An antibody Fv against a malvid profilin

The antibody covers a patch of profilin where short helices and loops meet a set of strands, a surface that mixes nonpolar side chains, exposed backbone and charges of both signs. The target is a malvid member of this family of actin-binding proteins.

Target sequence: MLIAFLFHLFQFKADEITGIMNDFNEPGTLAPTGLYLGGTKYMVIQGEPGAVIRGKKGPGGVTVKKTSMALIIGIYDEPMTPGQCNMIVERLGDYLMEQGL

Starting design: VH: QVQLQESGPGLVKPSQTLSLSCTVSGGSISGPYDVWSWIRQYPGKGLEWIGYILYSGRTDYNPSLKSRITISQHTSENQFSLKLNSVTVADTAVYYCARSTSDYEEDSWKEIWGQGTMVTVSS VL: QSVLTQPPSASGSPGQSVTISCTGTSSDIGDDDFVSWYQHHPGKAPKLIISEFDIRPSGVPDRFSGSKSGNTASLTVSGLQAEDEAEYYCSSFAKDIILVFGGGTKLTVL

Co-folded model of the target and the binder:
Amino acid sequence: MLIAFLFHLFQFKADEITGIMNDFNEPGTLAPTGLYLGGTKYMVIQGEPGAVIRGKKGPGGVTVKKTSMALIIGIYDEPMTPGQCNMIVERLGDYLMEQGL
Amino acid sequence: QVQLQESGPGLVKPSQTLSLSCTVSGGSISGPYDVWSWIRQYPGKGLEWIGYILYSGRTDYNPSLKSRITISQHTSENQFSLKLNSVTVADTAVYYCARSTSDYEEDSWKEIWGQGTMVTVSS
Amino acid sequence: QSVLTQPPSASGSPGQSVTISCTGTSSDIGDDDFVSWYQHHPGKAPKLIISEFDIRPSGVPDRFSGSKSGNTASLTVSGLQAEDEAEYYCSSFAKDIILVFGGGTKLTVL
């Protein structure tokens, strides 16, 4: 399911990932410009500074969780809710951090 | 809730520097996701974005004005400021400060603007 | 800098609906751009009434609604009331240009 989602939705660009990493290093830098993934722009509506960035576009959105070695990116649209995406992405991130990742 | 109030001189002579302050009450300039902006409205024209500052000190400016603008934060006074150099009559406008922030509960962007302050550039 | 085009005026009678348009280029109002609407009564602070094309912030009556089709965003005010008489501005939150405003529409309630 998740792999099929990613396959259909995303070609991530280096400048988009750089922008996300910059916000993790200096929280709030994406707030005035938006979060871009695969050319799609999301309004940054909430985050946990240095750990989680969340974005929204209409009924869909994105959750980005930073671990020690990875970015975990969940992108959703209806019928999935923001809370469901956040839970999946953040639980996976917490597990990876537990493993030193 | 958060309230904003602009202050500064109402009259500035051409070639001088316009200096304005925005005083924030009912909240603080400390959230990393808050965007603190200056906007102006020239008589007979629409609104024009001037620039913003973040708590981190990061700024960005309207390219048409960038060479003349400095926006600064004064967090101990709970203020942020605008300086616009080398003013002309074309800089006559009502100047507004504003706070923009995300509202997680409503999944939306919130903005609060000050009342505005009229600045006239005249010899 | 990009220009968002609004009609300079609009009018309607109490209880009617009025729609105000905001048109730009694909770089100003494209698929990835967010459009907001502001209400401005003279002598008061501008107020954000619609964000992200169709989202009302808390406290904004549901008779205000927004939509987008192509490069045109629209604000509809239904059930017109006297207090809706104001200037209305659209803005675009576009890539590379943080905020661009339209020229404004003066709404008169007849």

Every complex described here is a model, and every binding outcome is a prediction drawn from such models, with nothing measured. Numbering runs sequentially along each chain and follows no antibody scheme. Each trial mutates the reference, the best design so far, and is compared with it.

Trial 1 changes heavy S to D at position 56, heavy S to R at position 102 and light F to R at position 93. The serines hydrogen-bond to target E26 and the target I45 backbone, respectively, while the phenylalanine rests on target P32, T33 and K41. The variant is predicted to bind far worse, with no reliable placement. An aspartate facing target E26 may be repelled, but the three effects cannot be separated.

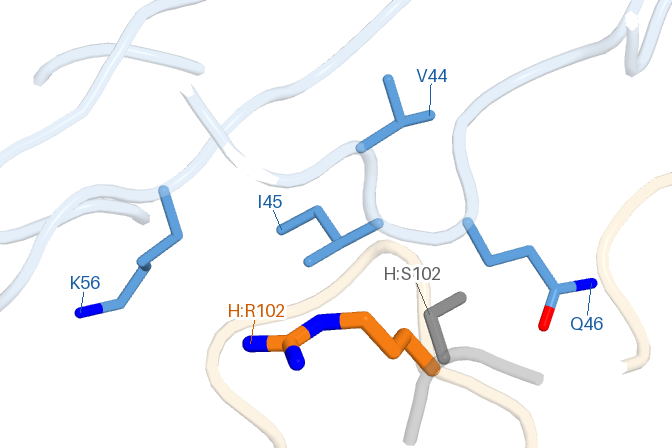
Heavy S to R at position 102 near target V44, I45 and Q46, with the old side chain gray, the new one orange and target residues blue. Throughout, dashed lines are the polar contacts of just the one model drawn; the text counts only contacts that most of the models share.

Trial 2 changes light F to I at position 34, where the ring lies against target K41, Y42, M43 and K57. This is expected to reduce affinity sharply, and the model settles on no convincing arrangement. A branched side chain probably cannot replace the broad aromatic face.

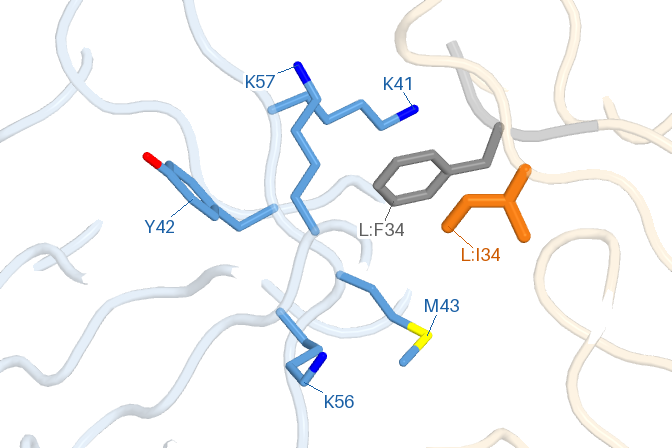
Light F to I at position 34, with target K41, Y42, M43 and K57.

Trial 3 combines heavy S to R at position 100, light G to R at position 30 and light F to R at position 93. Only the phenylalanine has lasting contacts, with target P32, T33 and K41. The set is predicted to boost binding and becomes the reference. Heavy R100 hydrogen-bonds to the backbone of target A31, a plausible source of the gain, while light R30 finds no regular partner and light R93 only grazes the target. Light R93, also present in trial 1, can evidently be accommodated.

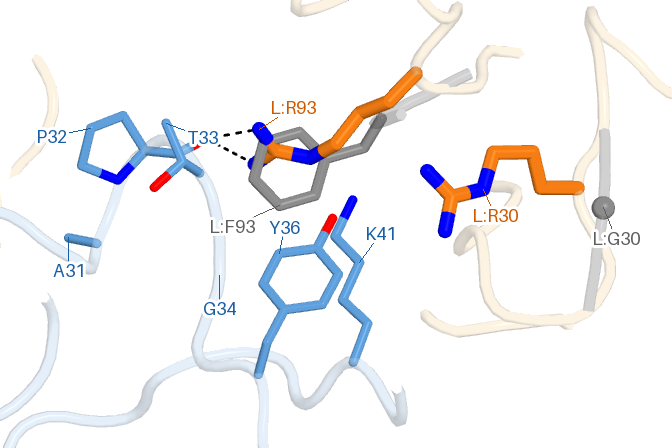
Light F to R at position 93 and G to R at position 30, with target P32, T33, Y36 and K41.

Trial 4 changes light F to W at position 34, whose ring now touches target K41 and M43. The mutation is predicted to stabilize the complex and is carried forward. The tryptophan itself holds no persistent contact, but heavy S102 moves to target M43 and the V44 backbone, and heavy Y104 gains target R54. The larger ring may act indirectly, by reseating the heavy CDR3 loop.

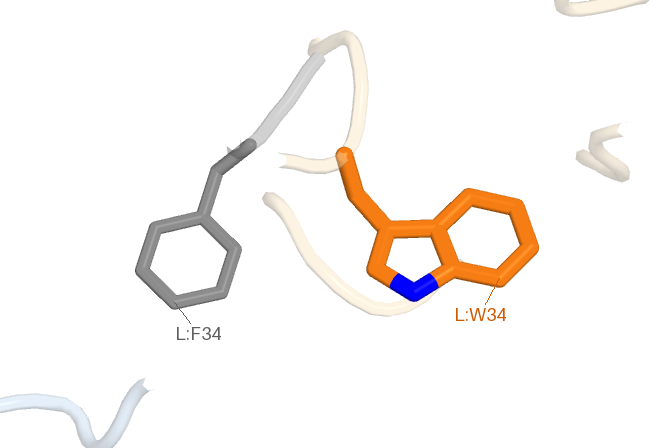
Light F to W at position 34, with the old binder laid onto the new pose.

Trial 5 makes three heavy mutations: P to Y at position 32, Y to A at position 104 and S to E at position 108. The proline touches target P27, and the serine brushes target M43. The tyrosine lies on target I45, R54 and P82 and hydrogen-bonds to target N86 and the K56 backbone. Predicted affinity is about unchanged, so the reference stays. Heavy A104 loses those contacts, while heavy Y32 adds target P49. Either gains offset the loss, or heavy Y104 matters less than its contacts suggest.

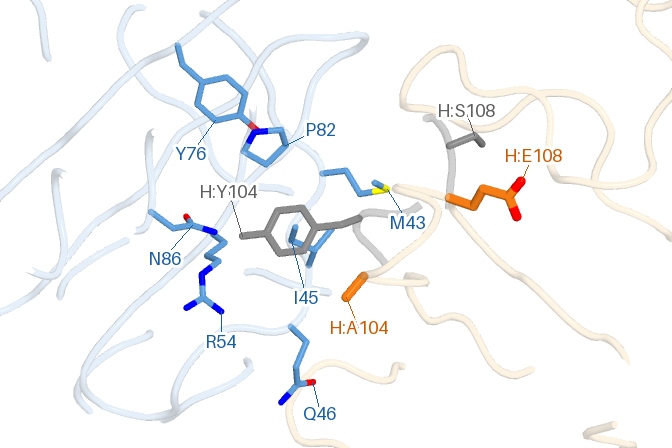
Heavy Y to A at position 104 and S to E at position 108, with target M43, I45, R54 and N86.

Trial 6 changes heavy R to K at position 58, heavy Y to R at position 104 and light R to F at position 93. Heavy R58 forms a salt bridge with target E26, heavy Y104 spans target I45, R54 and P82, and light R93 touches target T33. The variant is expected to be a much weaker binder. Heavy K58 lacks the salt bridge, and heavy R104 pairs with target E48 but sits near the positive target R54. Both electrostatic changes could contribute.

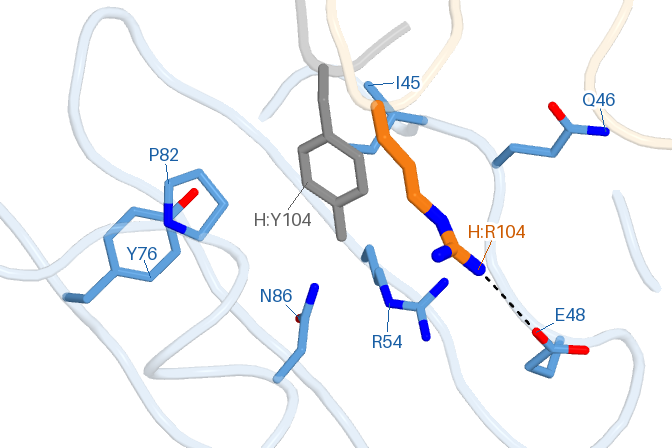
Heavy Y to R at position 104, with target I45, E48 and R54.

Trial 7 introduces heavy S to D at position 102, light I to M at position 55 and light I to R at position 98. The serine contacts target M43 and the V44 backbone, while the isoleucines skim target G58 and target P32 and T33, respectively. Together they are predicted to diminish binding. Heavy D102 shifts to target I45 and Q46, and heavy Y104 loses target R54 and K56, which suggests a displaced loop.

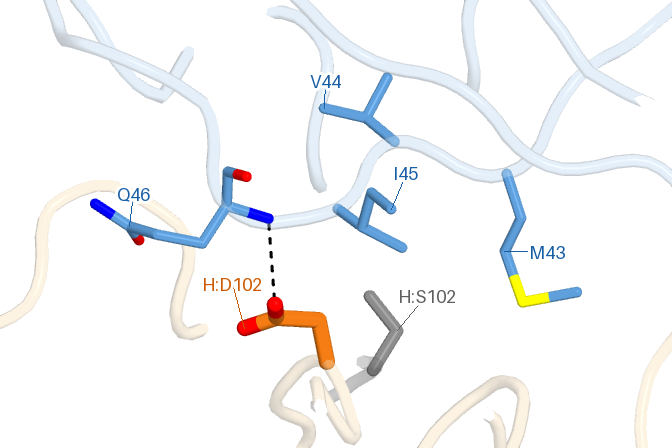
Heavy S to D at position 102, with target M43, V44, I45 and Q46.

Trial 8 changes heavy Y to K at position 104, light R to H at position 30 and light R to Y at position 93. The tyrosine covers target I45, R54 and P82, light R30 grazes target Y36, and light R93 meets target T33. Affinity is expected to fall. The antibody shifts on the target, and heavy K104 lies against target R54, again bringing like charges together, although the light mutations may share the cost.

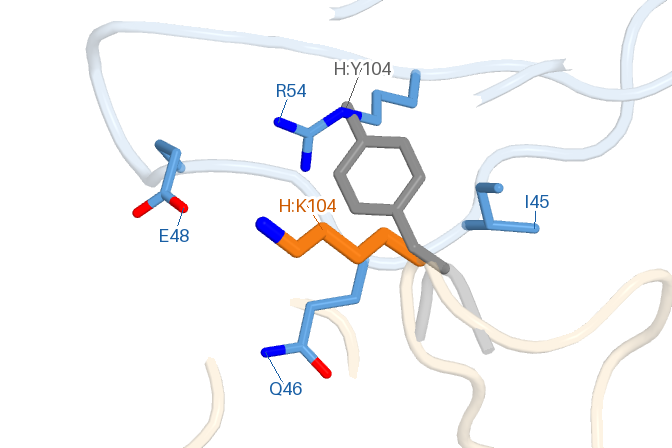
Heavy Y to K at position 104 near target E48 and R54, with the old binder laid onto the new pose.

Trial 9 changes heavy Y to K at position 33, heavy V to P at position 35 and light F to I at position 53. The tyrosine hydrogen-bonds to target D23 and nestles among target G28, A31, V44 and Q46. The valine covers target A31 and P32, and the phenylalanine target K41 and K57. The combination is predicted to destabilize the complex severely, and no dependable pose emerges. Losing two rings while proline constrains the heavy CDR1 backbone may be too much at once.

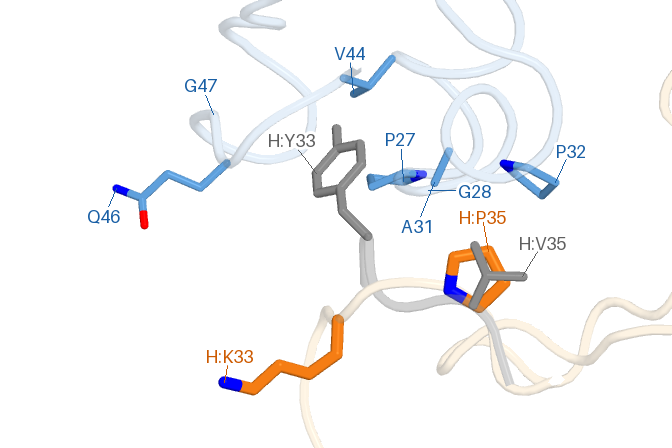
Heavy Y to K at position 33 and V to P at position 35 near target G28, A31 and P32, with the variant laid onto the earlier pose.

Trial 10 brings heavy P to R at position 32, heavy S to L at position 102 and light I to V at position 98. The proline touches target P27, the serine bonds to the target V44 backbone, and the isoleucine brushes target P32 and T33. This design is predicted to bind worse. Heavy L102 reaches target I45 and Q46 but has no hydroxyl to offer the backbone, and heavy Y33 loses target D23. Either loss could matter.

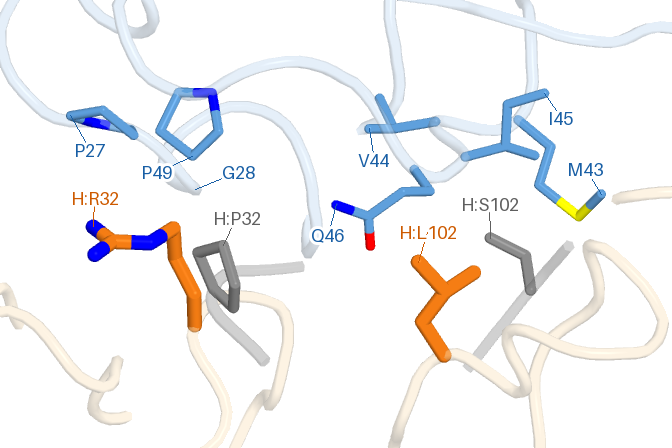
Heavy S to L at position 102 and P to R at position 32, with target P27, V44, I45 and Q46.

Trial 11 alters the heavy chain with P to A at position 32, Y to F at position 52 and D to S at position 107. The old residues contact target P27, P32 and K56, respectively, the last through a salt bridge. Little change in affinity is expected, and the reference stands. Heavy F52 still covers target P32, while heavy S107 gives up the salt bridge. Neither that charge pair nor the tyrosine hydroxyl appears essential.

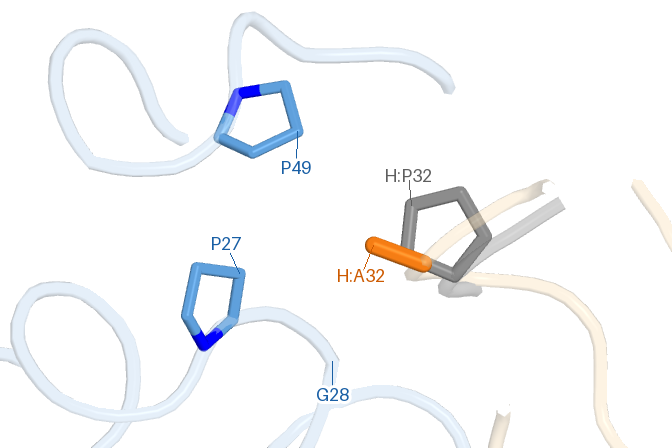
Heavy P to A at position 32, with target P27, G28 and P49.

Trial 12 makes heavy V to A at position 35, heavy Y to T at position 104 and heavy S to L at position 108. The valine sits on target A31 and P32, the tyrosine on target I45, R54 and P82, and the serine just reaches target M43. A large drop in affinity is predicted. Heavy A35 scarcely meets target P32, heavy T104 touches only target Q46, and heavy Y33 loses target D23. Since alanine at heavy 104 is tolerated in trial 5, thinner packing at heavy 35 is a reasonable suspect.

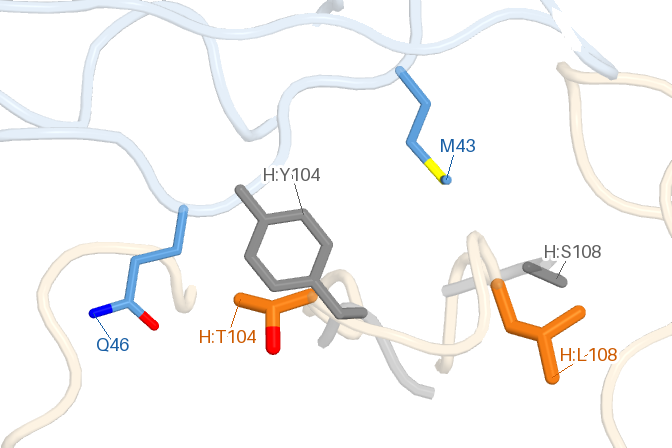
Heavy Y to T at position 104 and S to L at position 108 near target M43 and Q46, with the old binder laid onto the new pose.

Trial 13 changes light W to I at position 34, where the tryptophan has no lasting target contact. The mutation is predicted to diminish binding greatly. Isoleucine makes none either, yet heavy Y104 loses target R54 and N86, and heavy R58 loses target T29. With trials 2 and 4, this suggests that aromatic bulk here supports the wider interface.

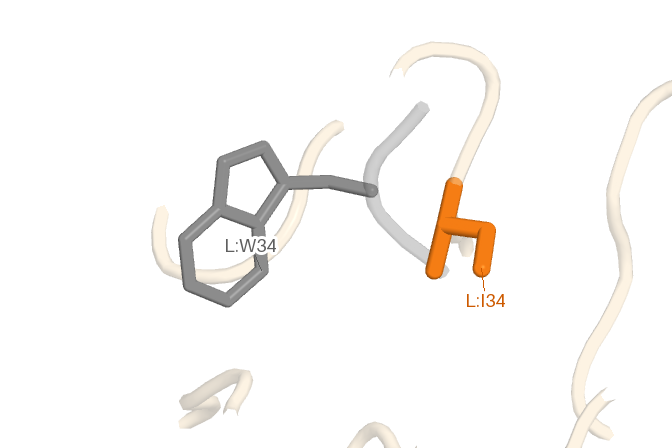
Light W to I at position 34.

Trial 14 changes heavy Y to F at position 33, removing the hydroxyl from a residue that bonds to target D23 and fits against target G28, A31, V44 and Q46. A weaker binder is expected. The ring slides toward target G47 and P49, and heavy Y104 loses several contacts. The hydroxyl probably holds the ring in place.

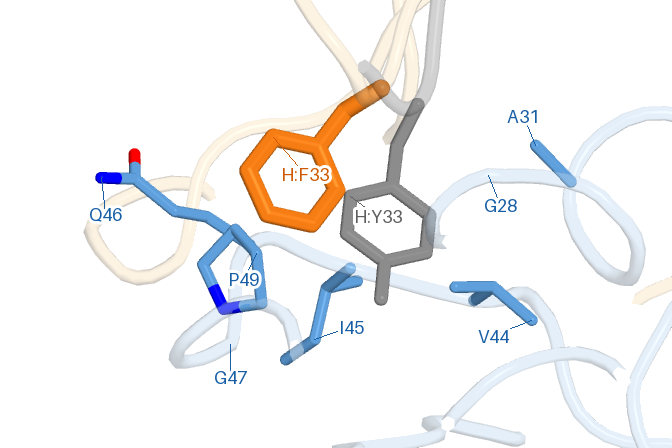
Heavy Y to F at position 33, with target Q46, G47 and P49.

Trial 15 changes heavy Y to G at position 33, taking the whole side chain away from target D23 and the nearby packing. This is expected to reduce affinity. Glycine only skims target A31 and the pose moves, consistent with the tyrosine acting as an anchor.

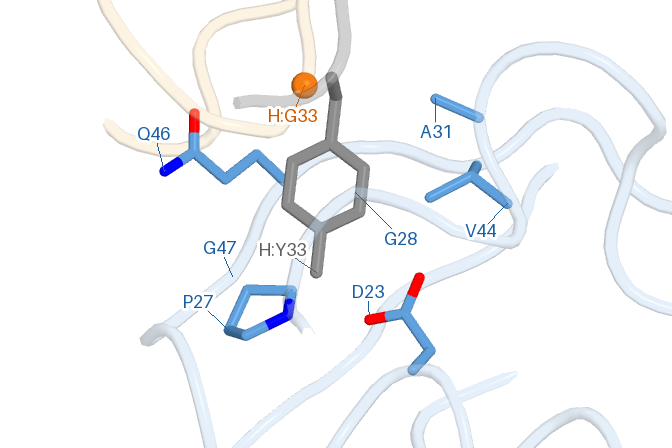
Heavy Y to G at position 33, with target D23, G28, A31 and V44.

Trial 16 combines heavy P to N at position 32, light F to D at position 53 and light I to L at position 55. The proline touches target P27, the phenylalanine lies on target K41 and K57, and the isoleucine grazes target G58. The set is expected to enhance affinity and becomes the reference. Heavy N32 keeps target P27, and neither new light residue holds a contact. Instead, light D33 and W34 pack against target K41, and the light D32 backbone bonds to target Y36. Light CDR1 may be settling closer, though no single mutation can be credited.

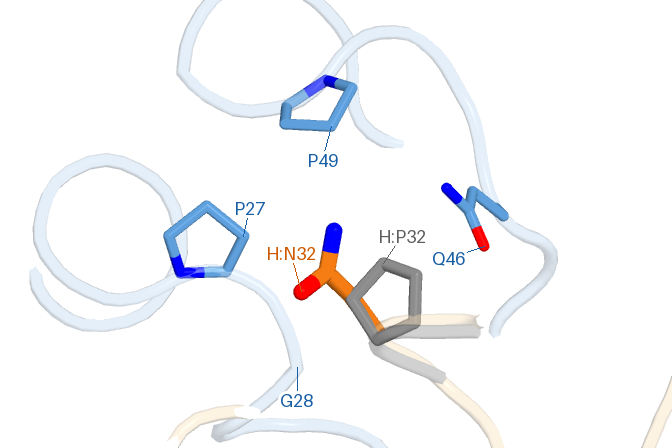
Heavy P to N at position 32, with target P27, G28 and P49.

Trial 17 changes light L to E at position 55, a residue with no regular target partner. Binding is predicted to stay about level, and the mutation is not kept. The glutamate touches target G58, while heavy chain contacts are both gained and lost. This position seems peripheral.

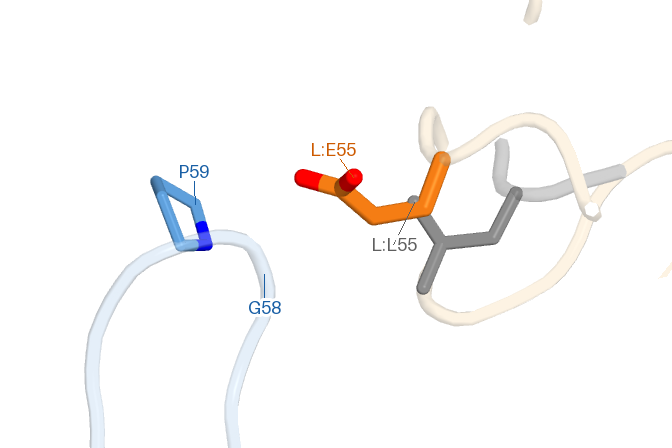
Light L to E at position 55, with target G58 and P59.

Trial 18 makes three heavy mutations: R to L at position 100, Y to R at position 104 and S to T at position 108. The arginine bonds to the target A31 backbone, the tyrosine reaches from target I45 to N86, and the serine lies at the edge of the interface. The variant is predicted to bind far worse. Heavy L100 loses the bond, heavy R104 retains only target I45, and heavy S102 and E106 lose their bonds to the target backbone. Much of the heavy CDR3 loop apparently lets go.

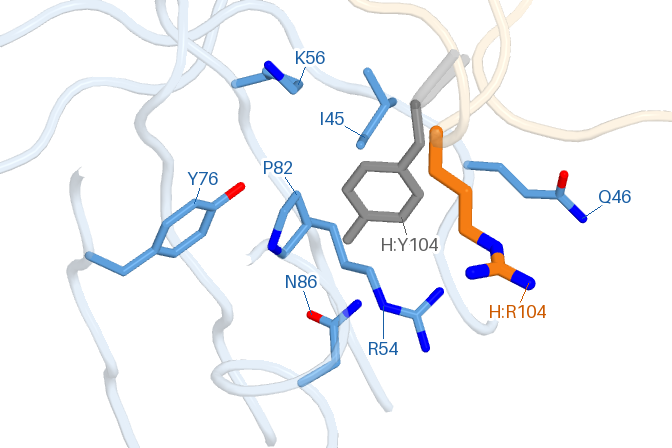
Heavy Y to R at position 104, with target I45, R54, K56 and N86.

The best design is that of trial 16, which is predicted to bind far better than the start and has a confidently modeled interface. It carries heavy N32 and R100 with light R30, W34, D53, L55 and R93.

Final design: VH: QVQLQESGPGLVKPSQTLSLSCTVSGGSISGNYDVWSWIRQYPGKGLEWIGYILYSGRTDYNPSLKSRITISQHTSENQFSLKLNSVTVADTAVYYCARRTSDYEEDSWKEIWGQGTMVTVSS VL: QSVLTQPPSASGSPGQSVTISCTGTSSDIRDDDWVSWYQHHPGKAPKLIISEDDLRPSGVPDRFSGSKSGNTASLTVSGLQAEDEAEYYCSSRAKDIILVFGGGTKLTVL

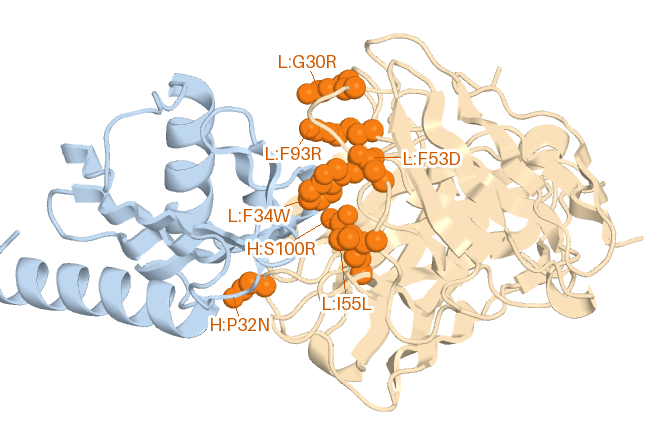
The whole final complex, with the target pale blue, the binder pale orange and side chains that differ from the start as orange spheres.

Against this target, the predictions most clearly favor a large aromatic at light 34, where tryptophan finally lies on target K41, Y42 and M43, and a tyrosine at heavy 33, bonded to target D23. Single mutations argue against isoleucine at the first and phenylalanine or glycine at the second.

The remaining preferences are inferred from grouped mutations and modeled contacts. The predictions favor nonpolar cover for target P32 from heavy V35, Y52 and L54, and heavy S56 and R58 facing target E26. In heavy CDR3 they favor arginine at 100 and a small hydroxyl side chain at 102, both bonding to target backbone. Tyrosine suits heavy 104, although it is not indispensable. Heavy 32 and light 55 appear permissive. Best avoided are a positive charge at heavy 104 near target R54, an acid at heavy 56 beside target E26, and alanine or proline at heavy 35.